# A nanobody against the helical face of TerB

A single lysine stood out at this site, the only positively charged side chain in a helical patch of hydrophobic, polar and acidic residues. The target was the tellurium resistance protein TerB from Pseudomonas, or possibly one domain of it, and the binder was a 126-residue nanobody.

Target sequence: MVSETSELLVTLDKLILSLKCTGKTGPAEFFAKKSIELQAGGTADAALQGLSTCIAIAQYGDFTFSEERLLEAVVEAAIRGRN

Starting nanobody: QVQLQESGGGLVQAGGSLRLSCAASGGLSSLKTLAWFRQAPGKAREFAAGINTGLGTTDYEDSVKGRFTISRDNAKNTMYLQMNSLKPEDTAVYYCAADRIPLTNLRGVLDVMDYWGKGTQVTVSS

Structure prediction before any mutation:
Amino acid sequence: MVSETSELLVTLDKLILSLKCTGKTGPAEFFAKKSIELQAGGTADAALQGLSTCIAIAQYGDFTFSEERLLEAVVEAAIRGRN
Amino acid sequence: QVQLQESGGGLVQAGGSLRLSCAASGGLSSLKTLAWFRQAPGKAREFAAGINTGLGTTDYEDSVKGRFTISRDNAKNTMYLQMNSLKPEDTAVYYCAADRIPLTNLRGVLDVMDYWGKGTQVTVSS
């Protein structure tokens, strides 16, 4: 069974691992924290808000093309999850 | 700087148990992903067990689920792998690994873990 949150968590995992692999530790820590918050009680709404508005992080992080696509998917899923 | 050192490996008969330890000099509490990997002769290194310390969640490779248990003791700066009902196919070098980032896809972390032990041999005889 795939829910909006499950899709977001899968996409976040792919993004986090790629960022770690390409040496982008700061961004990887940001998204890993958001993944934890999505799964913990009481913090999911704040995490969705932060993820829905984070597209500019790619401008500072030198994201690869695939990482930018994953980030777009994260942001779109977060916006859907808020609704 | 974190250094990991495994202990507790050895020779055991099939059906037996071993507990592997991994001491983390520099402190275990700063490590947010903890894992055990193993490499059998002639095979690629593979995930055996892991824990995300932010969520407290664990994951296990399918062939060890129900037999192996990963745990930790922050006061002793040590993580453990309890291995019960050992089989000859569990024979491998076992590595502890860790990372400061709380990675949630535990099965996919092999290539991204920052800290690795040197490995300890586990041999299970029939």
């Amino acid at each position: 069974m795939v829910s909006e949150t499950s899709e977001l968590l899968v996409t976040l995992d792919k993004l986090i691992l790629s960022l770690k692999c390409t040496g982008k530790t700061g961004p990887a820590e940001f998204f890993a924290k958001k993944s934890i918050e999505l799964q913990a009680g009481g913090t999911a709404d704040a995490a969705l808000q932060g993820l829905s508005t984070c597209i500019a992080i790619a401008q500072y992080g030198d994201f690869t093309f695939s990482e930018e696509r994953l980030l777009e998917a994260v942001v779109e899923a977060a916006i859907r999850g808020r609704n | 700087q974190v250094q990991l050192q495994e202990s507790g490996g050895g020779l055991v008969q099939a059906g037996g148990s071993l507990r592997l330890s991994c001491a983390a000099s520099g402190g275990l509490s700063s490590l947010k992903t903890l894992a055990w990997f193993r490499q059998a002769p002639g095979k690629a290194r593979e995930f055996a067990a892991g824990i995300n310390t932010g969520l407290g969640t664990t994951d296990y490779e399918d062939s060890v689920k129900g037999r192996f248990t990963i745990s930790r003791d922050n006061a002793k700066n040590t993580m453990y792998l309890q291995m019960n009902s050992l089989k000859p196919e569990d024979t491998a070098v076992y590595y502890c690994a860790a990372d400061r980032i709380p990675l949630t896809n535990l099965r996919g972390v092999l290539d991204v873990m920052d800290y690795w032990g040197k490995g300890t041999q586990v041999t299970v005889s029939s």

All structures and changes in binding came from computer predictions, and none was measured. Residues were numbered sequentially along each chain, with no antibody scheme applied. In each round, a script made one or more swaps in the template, meaning the best design so far. The starting nanobody had no reliably predicted position on the target.

## The CDR3 and CDR2 loops

Round 1 made the swap N105D in CDR3, and the variant's engagement with the target likely faded. The swap replaced a neutral amide with a negative charge of similar size. Neither version had a dependable pose, so no contact could explain the drop.

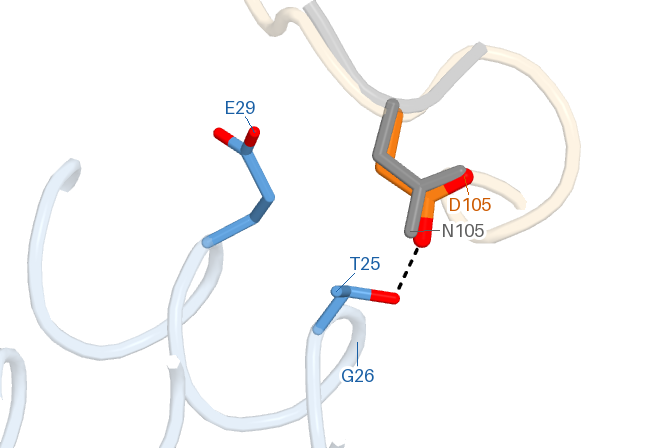
N105D near target T25, G26 and E29, with the old binder laid onto the new pose, the old side chain in gray, the new one in orange and target residues in blue. These views use one predicted model apiece and draw its polar contacts as dashes; the text goes by what most predictions agree on, which may be fewer bonds.

Round 2 tried G54A in CDR2, and predicted binding improved. The nanobody now had a defined pose, in which A54 packed against target I36. The added methyl group may have supplied a small hydrophobic contact while making the loop less flexible. This variant became the template.

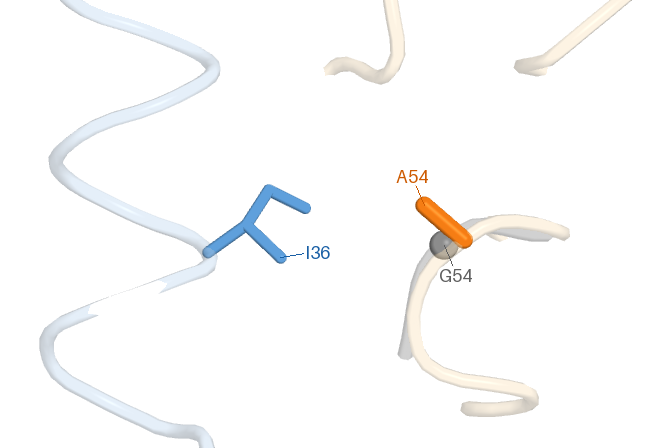
G54A beside target I36.

With L55T in place next door, the round 3 binder was predicted to fall far behind the template. L55 had rested against target I36 and Q39, whereas the threonine variant could not be placed with confidence. A shorter, partly polar side chain probably covered that surface less well.

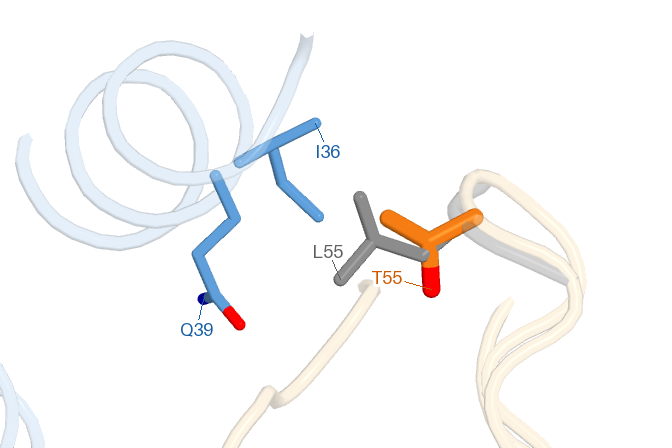
L55T with target I36 and Q39, the variant laid onto the earlier design's pose.

## Around target K20 and I36

Round 4 combined L103I, D111P and V112I in CDR3, and engagement likely faded sharply. In the template, L103 had grazed target I16, L17 and K20, and D111 had no consistent partner. V112 had packed against K20 and C21, with a backbone hydrogen bond to K20. The variant had no clear pose. Proline can distort a loop even without touching the target, but the three swaps could not be judged separately.

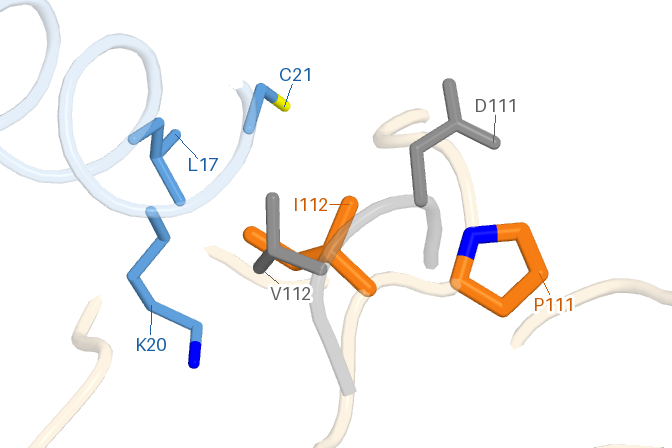
V112I and D111P near target L17, K20 and C21.

With L103G and V112I in round 5, modelled binding weakened greatly. The pose was again uncertain. Glycine removed the side chain near target I16 and L17, while isoleucine added bulk beside K20 and C21, and this round alone could not say which mattered.

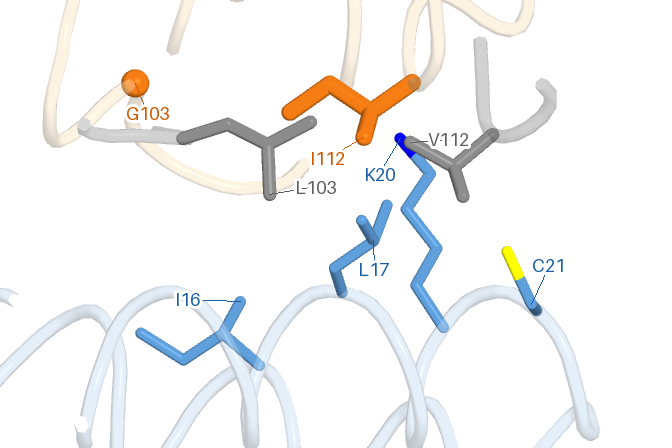
V112I and L103G with target I16, L17, K20 and C21.

Round 6 put T104V into CDR3, and the binder was expected to underperform the template. T104 had formed hydrogen bonds with target D13 and S35, and no reliable pose remained without it. Valine has nearly the shape of threonine but carries a methyl in place of the hydroxyl, which suggested that this spot needed the polar group.

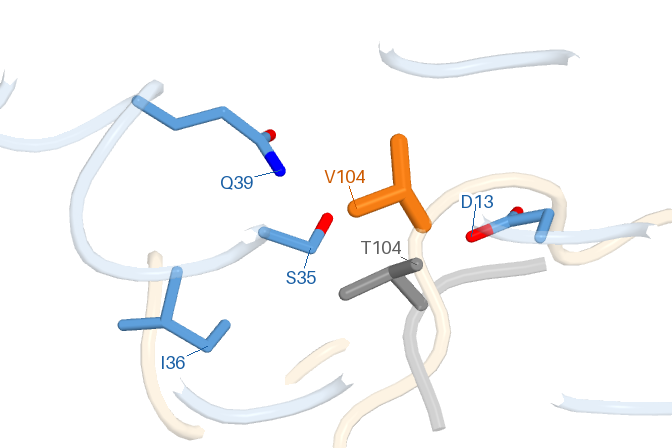
T104V among target D13, S35, I36 and Q39.

Round 7 paired L55V in CDR2 with D114Q in CDR3, and engagement likely dropped steeply. Valine shortened the side chain that had reached target I36 and Q39, and glutamine removed the charge behind a salt bridge to K20. Either change could have left the variant without a settled pose.

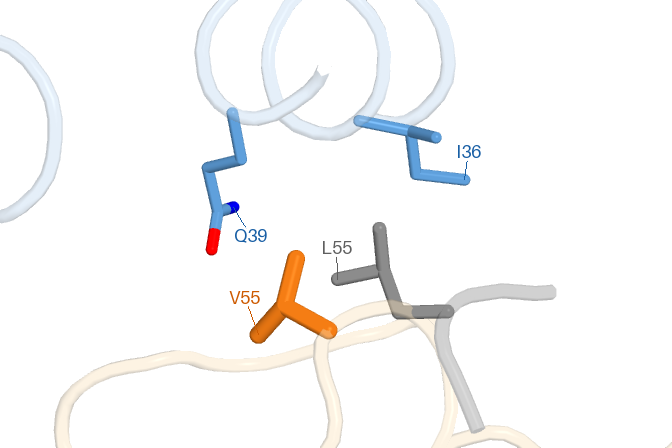
L55V next to target I36 and Q39.

With L103G alone in round 8, predicted binding weakened severely. The pose became uncertain, so this swap was enough to account for round 5 without V112I. Although L103 had only brushed the target, its bulk may have helped shape CDR3, and glycine would also have loosened the backbone.

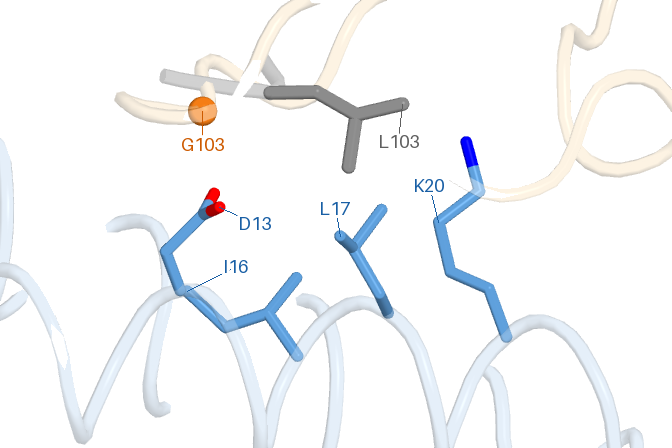
L103G facing target D13, I16, L17 and K20.

With L55Y in CDR2 and P102A in CDR3, the round 9 binder trailed the template by a wide predicted margin. L55 and P102 had both leaned on target I36, with L55 also reaching Q39 and P102 reaching A32. The variant had no trustworthy pose. Tyrosine may have been too large, or alanine too small and flexible. G54A remained the only swap carried forward.

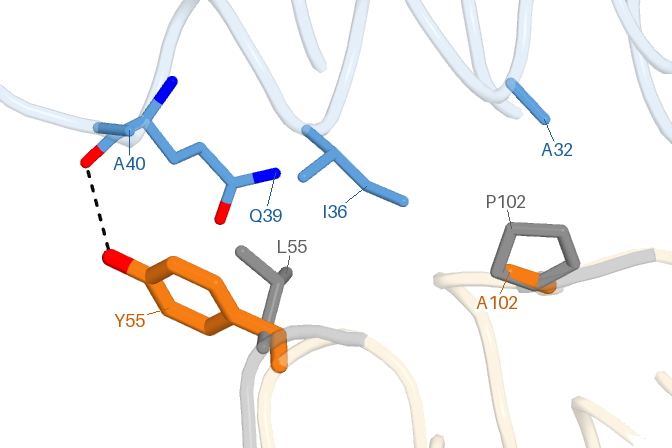
L55Y and P102A around target A32, I36, Q39 and A40.

## From target D13 to Q39

Round 10 introduced T33I in CDR1 and G108L in CDR3, and engagement likely intensified greatly. Binder position 33 made no steady target contact before or after. G108 had barely reached target L17, whereas L108 packed against D13.

The neighboring contacts shifted too. Binder L103 now packed against target D13, I16 and L17, while N105 stopped packing on D13 and L17. T104 gave up a hydrogen bond to D13, though its backbone was bonded to that residue in the new pose. The added leucine may have seated CDR3 more snugly, but an indirect contribution from T33I could not be excluded. Both swaps entered the template.

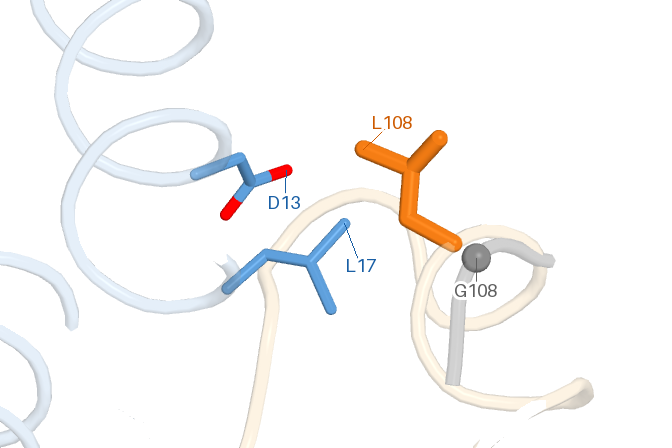
G108L beside target D13 and L17.

With D99M, T104L and V112Y, all in CDR3, computed binding weakened in round 11. M99 merely packed against target K20, where D99 had formed a salt bridge. L104 kept the backbone bond to D13 and packed on L9, S35 and Q39, but lacked the hydrogen bonds that threonine had made to S35 and Q39. Y112 lay against L17 and C21 instead of K20, and binder L108 moved from D13 to L17. Taken together, the new hydrophobic contacts apparently did not repay the lost polar ones.

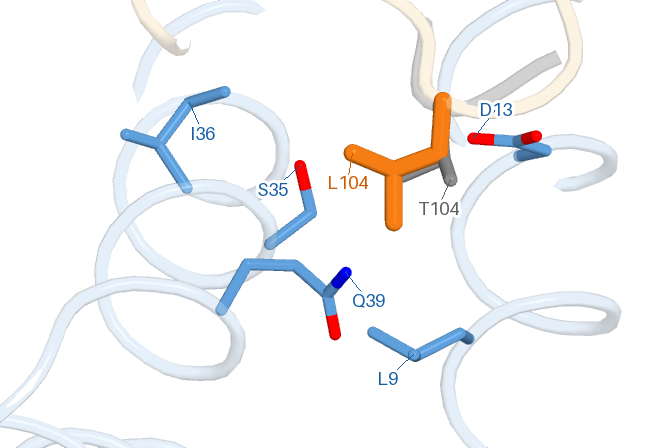
T104L with target L9, D13, S35, I36 and Q39.

With P102V in place, the round 12 binder was predicted to underperform the template. Proline had covered both A32 and I36 of the target, while valine kept only I36. Binder I101 picked up a contact with E29, but this did not compensate. The proline ring probably both fitted the shallow surface over A32 and held the loop in shape.

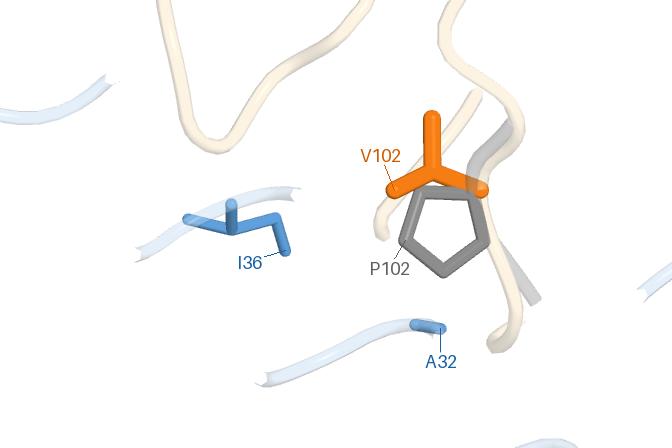
P102V over target A32 and I36.

Round 13 brought together P102S, T104S and V109F in CDR3, and engagement likely faded markedly. S102 only skimmed target I16, A32 and I36. S104 touched L9 and kept the backbone bond to D13, but its side-chain bonding went to D13 instead of S35 and Q39. F109 barely met K20, against which V109 had packed.

Elsewhere in the binder, I101 exchanged target K20 for E29, and L55 gained A40. The loss could not be assigned to one swap, although the contacts suggested that a hydroxyl alone did not reproduce the fit of T104.

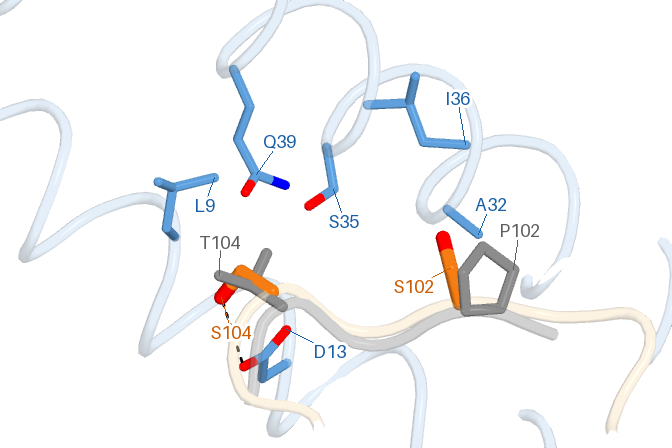
T104S and P102S among target L9, D13, A32, S35, I36 and Q39.

With L55P in CDR2, predicted binding weakened sharply in round 14. Proline lost target I36 and only just reached Q39, and a new contact between binder V112 and target L17 did not make up for it. As with threonine, the replacement probably lacked the hydrophobic reach of leucine, and it may also have bent the loop.

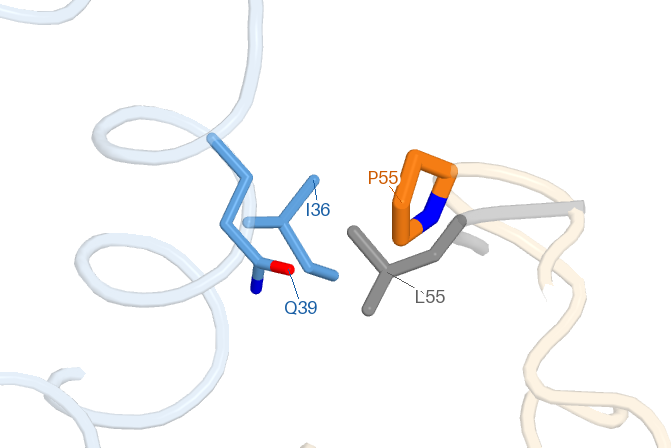
L55P near target I36 and Q39.

## CDR3 across both helices

With I101Y and L108K in place, the round 15 binder was expected to perform far below the template. I101 had packed against target K20 and L108 against D13, but the variant had no convincing pose. Lysine might have paired with D13, yet it also put a charge near hydrophobic L17, and tyrosine may have crowded its surroundings. Neither swap was tested alone.

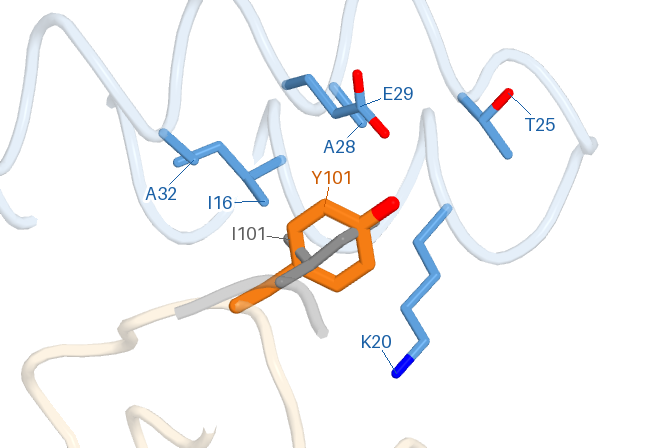
I101Y amid target I16, K20, T25, A28, E29 and A32.

Round 16 tried T104R, and engagement likely fell a long way. Arginine formed a salt bridge with target D13 and packed on L9, D13 and Q39, but the hydrogen bonds to S35 and Q39 and the backbone bond to D13 disappeared. Binder L103 lost D13 and L17, and N105 lost its own backbone bond to D13. I101 did gain target E29, and V112 gained L17. The long side chain seemed to win its salt bridge at the cost of displacing the surrounding loop.

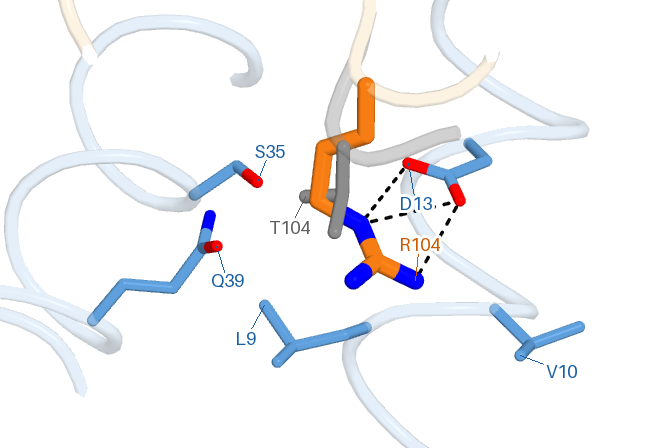
T104R with target L9, V10, D13, S35 and Q39.

With L103I, V112I and D114T in round 17, predicted binding improved. I103 kept the leucine's contacts with target D13, I16 and L17. I112 still packed on K20, and added L17 and a backbone hydrogen bond to K20. T114 replaced the aspartate's salt bridge to K20 with a hydrogen bond. Binder I101 also gained A28 and E29, while L108 moved from D13 to L17.

Fuller packing around L17 may explain the gain, though no swap was isolated. Both isoleucines had appeared in round 4, so that loss may have come from D111P or from the different template. All three swaps were carried forward.

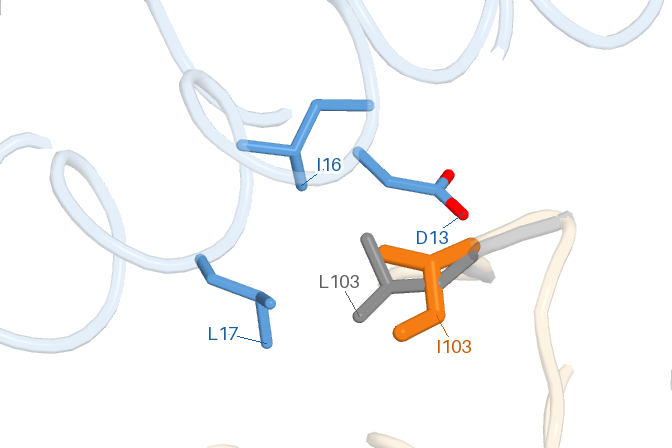
L103I against target D13, I16 and L17.

With I101L, P102V and T104V in place, the round 18 binder was predicted to underperform the template badly. L101 preserved the contacts with target K20, A28 and E29, but V102 again lost A32. V104 packed on L9 and D13 and kept the backbone bond to D13, without bonding to S35 or Q39. Binder L55 also lost I36, and L108 lost L17. Each valine swap had been unfavorable alone in an earlier template, making them likelier causes than I101L.

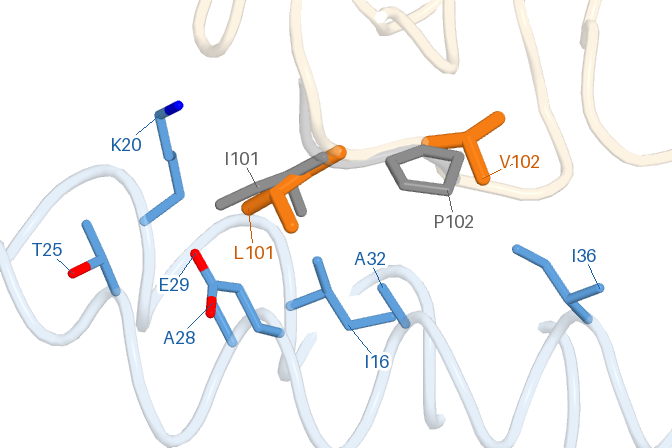
I101L and P102V with target I16, K20, T25, A28, E29, A32 and I36.

## The interface as a whole

The best design came from round 17 and carried T33I, G54A, L103I, G108L, V112I and D114T. It had a confidently modelled interface and was predicted to bind far better than the starting nanobody.

Final nanobody: QVQLQESGGGLVQAGGSLRLSCAASGGLSSLKILAWFRQAPGKAREFAAGINTALGTTDYEDSVKGRFTISRDNAKNTMYLQMNSLKPEDTAVYYCAADRIPITNLRLVLDIMTYWGKGTQVTVSS

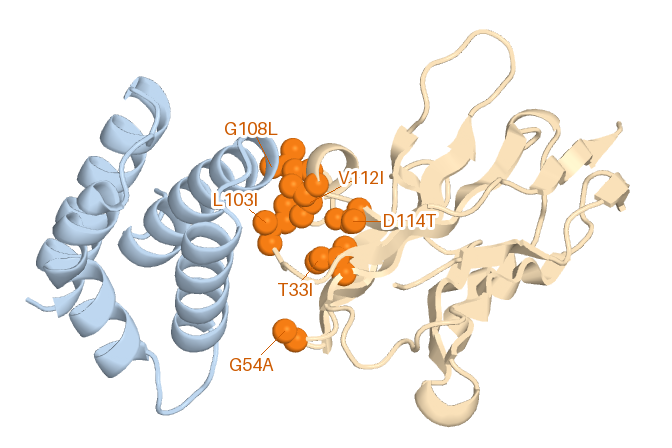
The final complex, with the target in pale blue, the binder in pale orange and side chains that differ from the start as orange spheres.

The predictions favored a binder that surrounded target K20 with both polar and hydrophobic partners. D99 supplied a salt bridge, T114 and the I112 backbone supplied hydrogen bonds, and I101 and I112 packed against it. A second negative charge at position 114 was not required in this design. Target L17 suited aliphatic side chains at binder positions 103, 108 and 112. Target I36 was best covered by a small alanine at 54, leucine at 55 and proline at 102, which also reached A32.

At the polar edge, the predictions favored threonine at binder position 104, hydrogen bonded to target S35 and Q39, with the backbones of T104 and N105 holding D13. They disfavored glycine at 103 and every tested replacement of L55, P102 or T104, although several were tried only in combination. Above all, they argued against gaining a hydrophobic contact or salt bridge at 104 at the expense of the hydrogen bonds already there.